The target is a LytTR family transcriptional regulator from Cytophagia, possibly a single domain of it.

Target sequence: MAIVLASKSLISYDTLLSEQGFFRIHHSYLINLTHLKAFVRSEGGAVKMINGDLLPVSRQKKGELMERFL

Starting minibinder: PERLEAALQRFLELTEEMPEVRESYRERIREAFRRAAEEAEEEEDDEFEFEVEVSEEEERMLREEQEISAEINAALN

Here is the predicted structure of the unmutated complex.
Amino acid sequence: MAIVLASKSLISYDTLLSEQGFFRIHHSYLINLTHLKAFVRSEGGAVKMINGDLLPVSRQKKGELMERFL
Amino acid sequence: PERLEAALQRFLELTEEMPEVRESYRERIREAFRRAAEEAEEEEDDEFEFEVEVSEEEERMLREEQEISAEINAALN
């Protein structure tokens, strides 16, 4: 079951944040794609942020992320 | 309780300081992503990886941006 029914706060700012490079990588996490440093191979993949954080990426979100860039 | 609008305004102000550096890095990420996807297709493997080189100056600037973006994320939760 997708948890895309996140808080209305996320929904109401979605367009503005998307234009600024933000991307929802998890139902509770919004990251800015300009701060990506690496994509690491793992079970299902993960993104590494410039500050060193490692965030898991679901298979569905991996496809959306690739669409956002390509 | 957090002030989402205050964090977003600080973020926007910071991104205006060096827009060319920020845009150049973004294009570098896009290019790395595209190459990794092509390599994965050639290997018949849908798992891929890449890493973008970043100078210490770029890292410091972008890390400051990321700290504010983390505040924005927290405010939305």

Nothing here is measured in a lab: both the structures and the effects of the changes are computer predictions.

## Round 1: Around the strand

What do Glu47Phe, in a binder loop, and Glu51Asp, in its strand, do to the starting design?

Prediction: A loss, so the start remains the working design. Binder residue 47 trades target Arg41 for Ala38 and Val40, while the shorter Asp51 leaves Ala38 and only grazes target Lys37. Farther away, binder Tyr25 loses its hydrogen bond to the backbone of target Leu36, which may add to the cost.

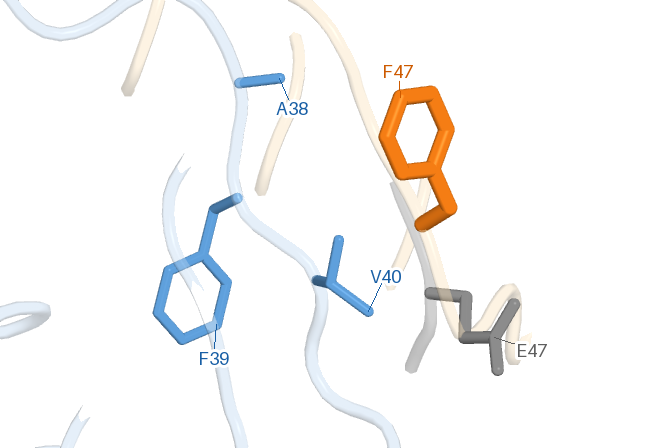
Glu47Phe near target Ala38, Phe39 and Val40, with the old binder laid onto the new pose (old side chain gray, new one orange, target residues blue). Here and below, any dashes link polar atoms that lie close in one sampled model; the text follows the consensus of the predictions, so the two can differ.

## Round 2: A charge for a ring

What if the loop takes Phe48Glu and the strand takes Val52Ile?

Prediction: About level, and neither change is kept. Binder Phe48 lies against target Phe39, Lys62 and Met66. Glutamate gives up Phe39 but still touches Met66 and forms a salt bridge with Lys62. Binder Ile52 keeps the backbone hydrogen bond to target Lys37 and adds packing there. These additions may offset the missing ring.

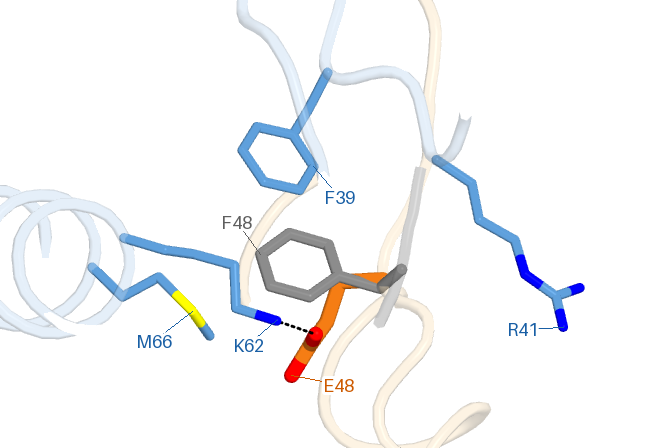
Phe48Glu beside target Phe39, Lys62 and Met66.

## Round 3: Smaller side chains

How does the binder take Phe33Asp in helix 2, with Glu59Ser and Leu76Gly in helix 3?

Prediction: A large loss, with no reliable placement on the target. Binder Phe33 normally sits among target Leu65, Met66 and Phe69, a greasy patch where a charge is probably unwelcome. The other two positions make little contact, though glycine can destabilize a helix, so the blame may be shared.

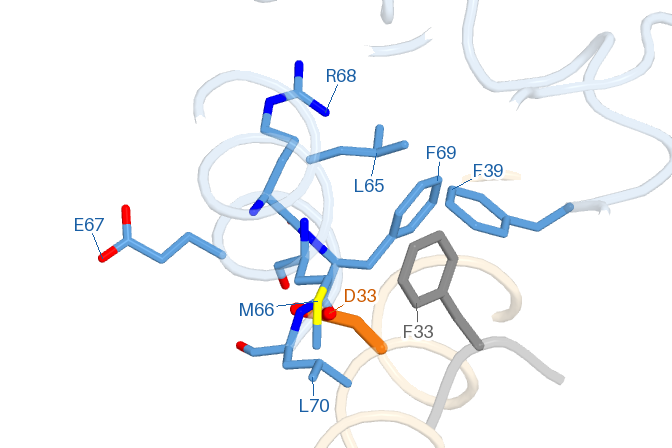
Phe33Asp laid onto the earlier pose, among target Leu65, Met66 and Phe69.

## Round 4: Two tyrosines and a serine

What comes of Arg26Tyr in helix 2, Asn73Tyr in helix 3 and Asn77Ser at the tail?

Prediction: Essentially a tie, leaving the working design as it is. Binder residue 26 exchanges a hydrogen bond to target Thr34 for packing against Phe69. Binder residue 73 moves its hydrogen bond from the backbone of target Leu30 to that of Ser28, and the tail loses only a faint contact. It looks like an even trade.

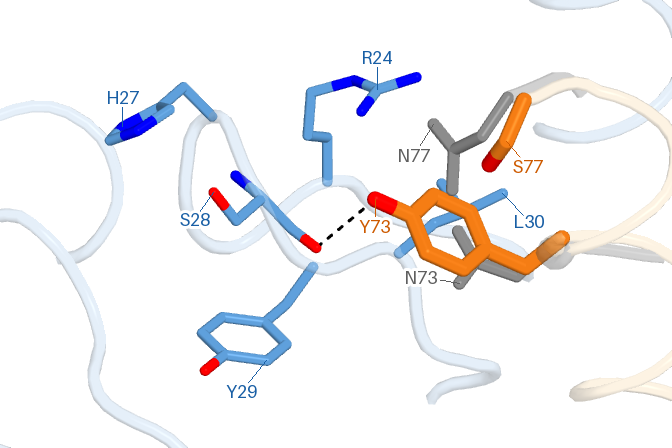
Asn73Tyr and Asn77Ser near target Ser28, Tyr29 and Leu30.

## Round 5: Greasier helices

And if Arg26Tyr comes with Gln66Leu and Asn73Phe in helix 3?

Prediction: The modelled interface holds steady, and nothing is carried forward. Binder Leu66 gives up hydrogen bonding to target Asn51 but adds contact with Met49 and Ile50. Binder Phe73 lies along target Ser28, Tyr29 and Leu30 without the old backbone bond, and binder Tyr26 meets target Leu33 and Phe69. Broader packing seems to stand in for polar contacts.

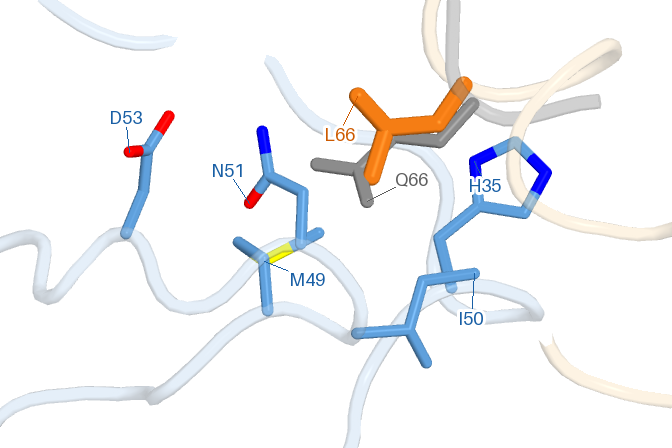
Gln66Leu among target His35, Met49, Ile50 and Asn51.

## Round 6: Removing two charges

What happens with Arg22Trp in helix 2 and Glu49Gln in the loop?

Prediction: This variant is expected to be a much weaker binder, and its position on the target is uncertain. In the working design, binder Arg22 rests against target Thr34, and binder Glu49 against target Val40 and Arg41. Tryptophan may be too bulky, or the positive Arg41 may favor an acidic neighbor. This round cannot separate the two.

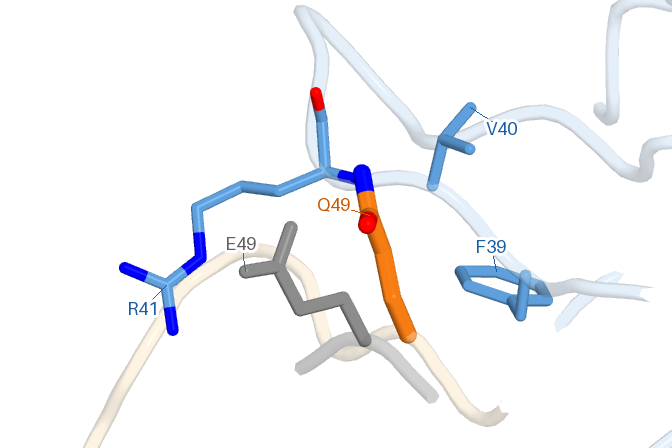
Glu49Gln laid onto the earlier pose, by target Phe39, Val40 and Arg41.

## Round 7: Two alanines and a methionine

How do Tyr25Ala in helix 2, Phe50Ala in the strand and Leu62Met in helix 3 fare?

Prediction: The modelled interface deteriorates sharply, and the binder shifts. Binder residue 25 loses its packing against target Thr34 and Ile50 and its bond to the Leu36 backbone. Binder residue 50 leaves target Ala38 and Phe39, pairing its backbone with Lys37 instead. The new methionine only brushes target His35 and Ile50. Removing both rings probably takes away support that holds the binder in register.

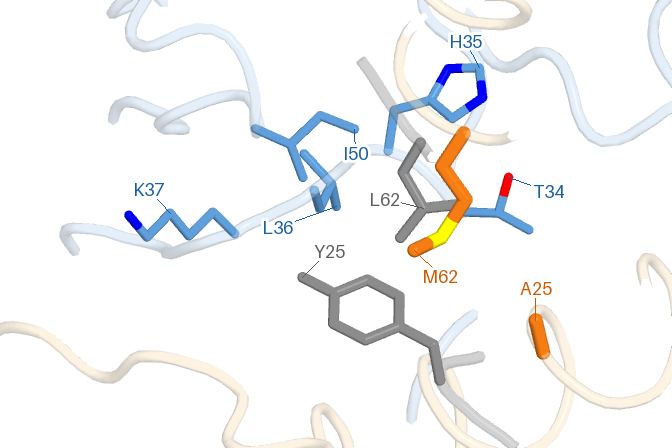
Leu62Met and Tyr25Ala around target Thr34, His35, Leu36 and Ile50.

## Round 8: Rearranging charges

What about Arg30Met in helix 2 and Ser69Lys in helix 3, together with Glu49Gln?

Prediction: A large loss, with no trustworthy pose to inspect. Beforehand, binder Arg30 touches target Phe69 and binder Ser69 touches target Phe22, where a long, charged lysine may not fit. Glu49Gln is shared with round 6, which makes it a suspect, although it is not tested alone.

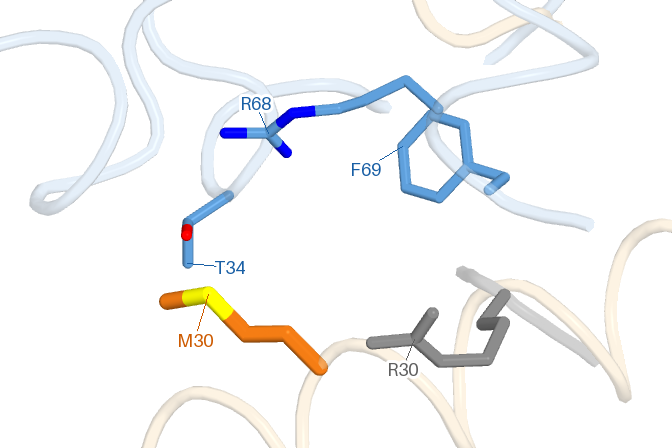
Arg30Met laid onto the earlier pose, near target Thr34, Arg68 and Phe69.

## Round 9: Loops and a helix end

Where do the loop changes Glu47Ala and Val54Ile, plus Leu76Tyr in helix 3, leave the binder?

Prediction: It comes out ahead, and all three changes enter the working design. Binder Leu76 hardly reaches target Leu17 and Leu30. Tyrosine packs against both, as well as target Tyr13 and Asp14, and hydrogen bonds to Asp14. A ring with a polar tip appears well suited to this mixed patch.

Binder Ile54 also firms up faint contacts with target Lys37 and Ile50, while binder Ala47 largely lets go of target Arg41. Nearby, binder Asp45 gains a salt bridge to target Lys62. No single change can claim the credit.

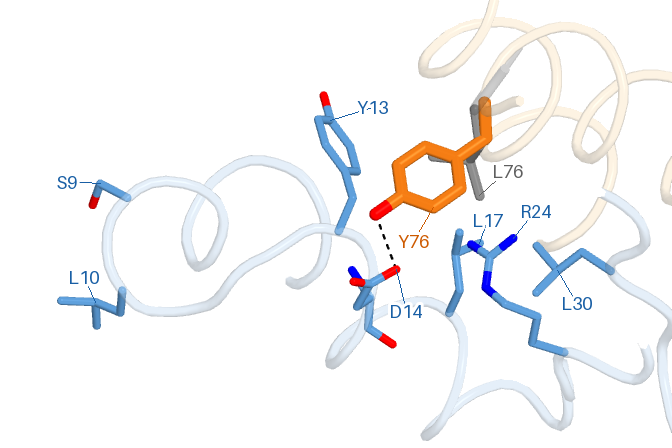
Leu76Tyr among target Tyr13, Asp14, Leu17 and Leu30.

## Round 10: Back to the loop and strand

What is the effect of Phe48Leu paired with Val52Glu?

Prediction: The variant is expected to be a weaker binder and is set aside. Binder Leu48 still touches target Phe39, Lys62 and Met66. Binder Glu52 keeps its backbone bonding to target Lys37 but loses the packing, and no salt bridge appears. That lost packing may matter, as may binder Ile29 slipping off target Thr34 and Phe69.

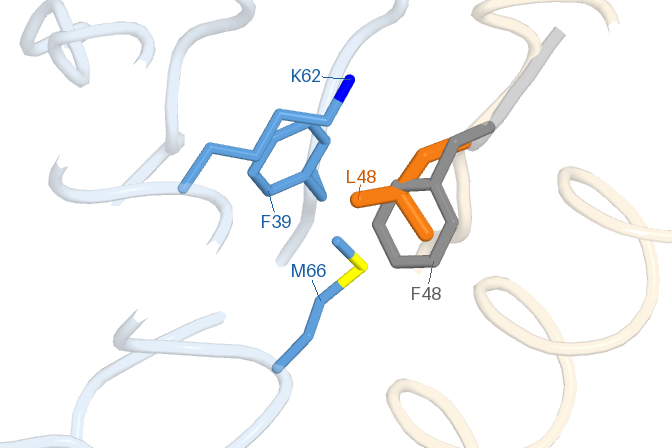
Phe48Leu against target Phe39, Lys62 and Met66.

## Round 11: A leucine and two tyrosines

How does the design respond to Arg30Leu in helix 2, Phe48Tyr in the loop and Glu65Tyr in helix 3?

Prediction: It falls far behind. Binder Leu30 gains contact with target Phe69 as its neighbor Ile29 loses it. Binder Tyr48 no longer touches target Lys62, and binder Tyr65 bonds to target His35 through its backbone instead of its side chain. These modest shifts do not clearly explain so large a loss.

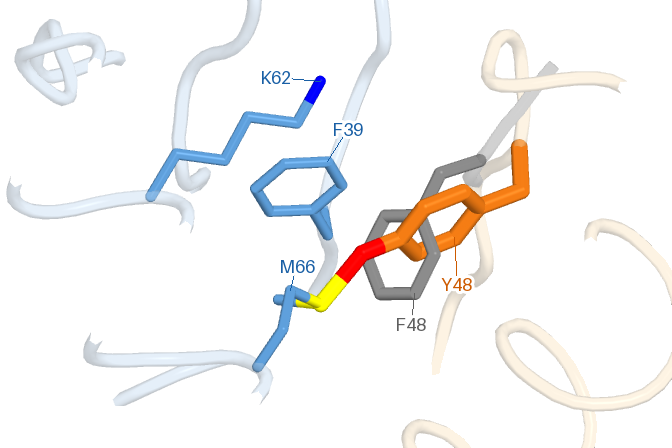
Phe48Tyr with target Phe39, Lys62 and Met66.

## Round 12: One turn of helix 2

What follows from Arg22Ile and Tyr25Gln?

Prediction: The modelled interface improves, and both changes join the working design. Binder Tyr25 hydrogen bonds to the backbone of target Leu36. Glutamine gives up contact with target Ile50 but bonds to the backbones of both Thr34 and Leu36. Its amide can donate and accept hydrogen bonds, which plausibly suits this exposed backbone.

Binder residue 22 only skims the target before and after, though it may still contribute. Elsewhere, binder Glu59 replaces binder Glu51 as a salt bridge partner of target Lys37.

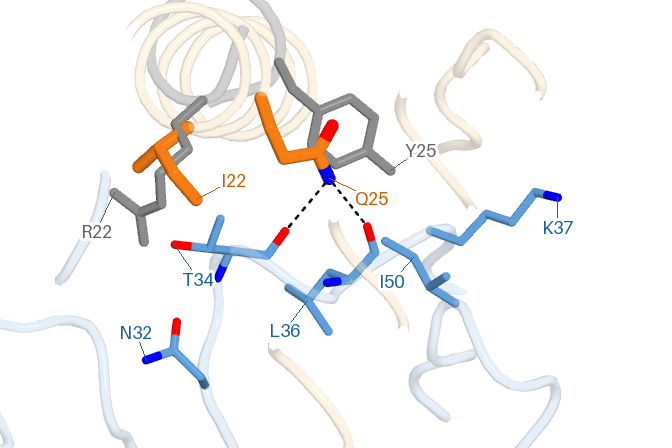
Tyr25Gln and Arg22Ile near target Asn32, Thr34, Leu36 and Ile50.

## Round 13: Proline and histidine

What do Ala47Pro in the loop and Glu65His in helix 3 bring?

Prediction: No appreciable difference, so the working design stands. Binder Pro47 makes fuller contact with target Arg41. Binder His65 both touches and hydrogen bonds to target His35, as glutamate does, suggesting that a negative charge is not essential there.

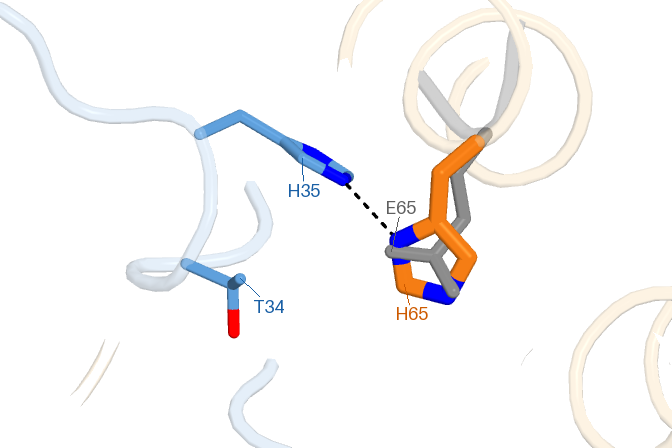
Glu65His beside target Thr34 and His35.

## Round 14: Two aspartates and a leucine

What happens when helix 2 takes Gln25Asp and Phe33Leu, and the loop takes Glu49Asp?

Prediction: A large loss, and the binder cannot be placed with confidence. Aspartate at binder position 25 lacks glutamine's reach and cannot donate a hydrogen bond to the target backbone. Leucine may underfill the space by target Leu36, Leu65 and Phe69, and the shorter loop acid may miss target Arg41. Without a dependable structure, these remain guesses.

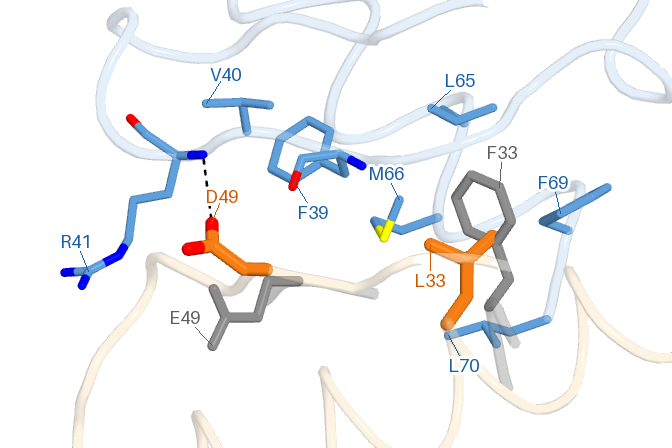
Phe33Leu and Glu49Asp with target Arg41, Leu65 and Phe69.

## Round 15: Two reversions and an acid

What if Gln25Tyr and Tyr76Leu restore the original residues, alongside Ala47Asp?

Prediction: The result is expected to be a much weaker binder. Binder Leu76 touches only target Leu30, losing Tyr13, Leu17 and the hydrogen bond to Asp14. Binder Tyr25 regains target Ile50 but loses the bond to the Thr34 backbone, and binder Asp47 leans on target Arg41. This fits the readings of rounds 9 and 12 without isolating any change.

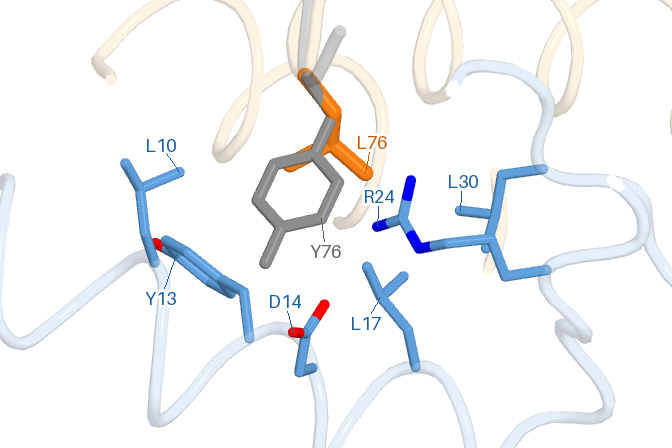
Tyr76Leu near target Tyr13, Asp14, Leu17 and Leu30.

## Round 16: Tryptophan in the loop

How does Ala47Trp fare with Arg26Thr in helix 2 and Glu59Ile in helix 3?

Prediction: The modelled interface deteriorates greatly. Binder Trp47 spreads over target Phe39, Arg41, Gly44, Gly45 and Lys62. However, binder residue 26 loses its hydrogen bond to target Thr34, and binder residue 59 its salt bridge to target Lys37. Those polar losses may outweigh the added surface, or the big ring may itself strain the loop.

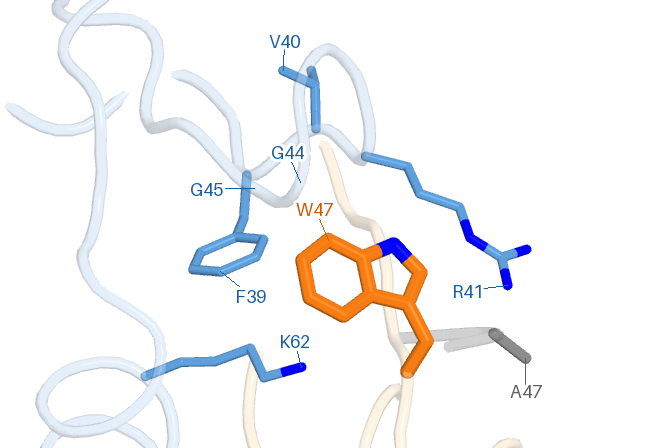
Ala47Trp against target Phe39, Arg41, Gly44, Gly45 and Lys62.

## Round 17: Relocating rings

What results from Phe48Val in the loop, with Leu62Phe and Ile72Tyr in helix 3?

Prediction: The variant comes out far behind, with no convincing bound arrangement. Valine may be too short to span target Phe39, Lys62 and Met66. Binder Leu62 and Ile72 already sit against target Ile50 and Phe22, respectively, so larger rings could crowd those contacts.

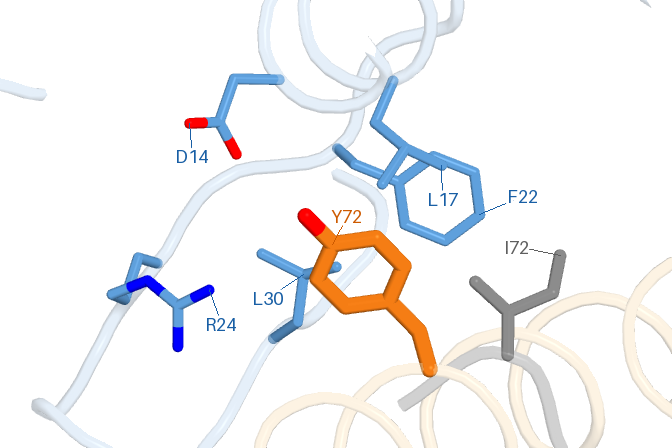
Ile72Tyr laid onto the earlier pose, near target Leu17, Phe22 and Leu30.

## Round 18: Helices 1 and 3

What do Phe11Asn in helix 1 and Arg63Tyr in helix 3 do?

Prediction: A large loss, and neither is kept. Binder Phe11 nestles against target Phe22 and His35, whereas asparagine leaves both and hydrogen bonds to target Gln20. Binder residue 63 gives up its packing and backbone bond at target Ile50 to touch Asn51. The new contacts seem poor substitutes for the old.

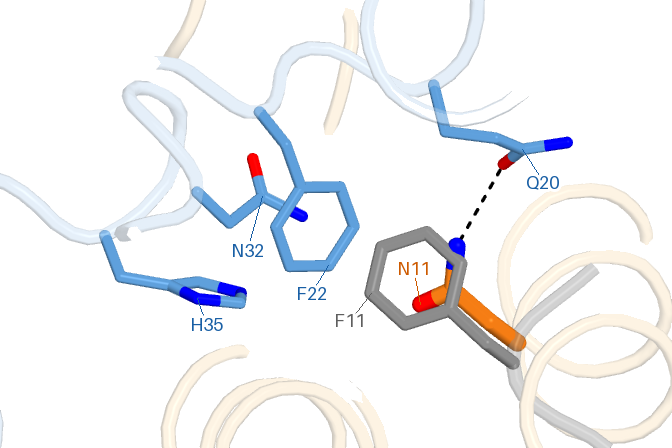
Phe11Asn among target Gln20, Phe22, Asn32 and His35.

## What this target wants

The best design overall is the one from round 12, a large predicted gain over the start, with a confidently modelled interface. It carries Arg22Ile, Tyr25Gln, Glu47Ala, Val54Ile and Leu76Tyr.

Final sequence: PERLEAALQRFLELTEEMPEVIESQRERIREAFRRAAEEAEEEEDDAFEFEVEISEEEERMLREEQEISAEINAAYN

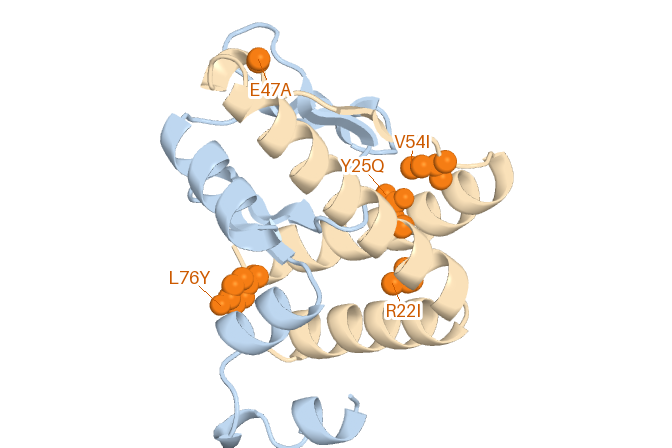
The final complex, with the target pale blue, the binder pale orange and the side chains that differ from the start as orange spheres.

Because changes always come in groups, preferences at single positions are inferences. The predictions favor aromatic binder residues on the target's hydrophobic patches: Phe11 against target Phe22 and His35, Phe33 against target Leu36, Leu65 and Phe69, and Phe50 against target Ala38 and Phe39. The binder strand pairs with the target backbone at Lys37 and Phe39, supported by valine or isoleucine at binder position 52 and isoleucine at 54.

They also favor polar groups with enough reach. Binder Tyr76 combines packing with a hydrogen bond to target Asp14, and binder Gln25 meets the backbone of target Thr34 and Leu36. Binder Glu49, Glu59 and Arg63 look worth keeping beside target Arg41, Lys37 and Ile50, respectively. Binder positions 66 and 73 are more forgiving, accepting hydrophobic side chains in place of amides, and position 47 does well with alanine or proline.

The predictions argue against shrinking the rings at binder positions 11, 33 and 50, and against adding bulk at 62, 69 and 72. They also discourage a large ring at binder position 47, even when it touches more of the target.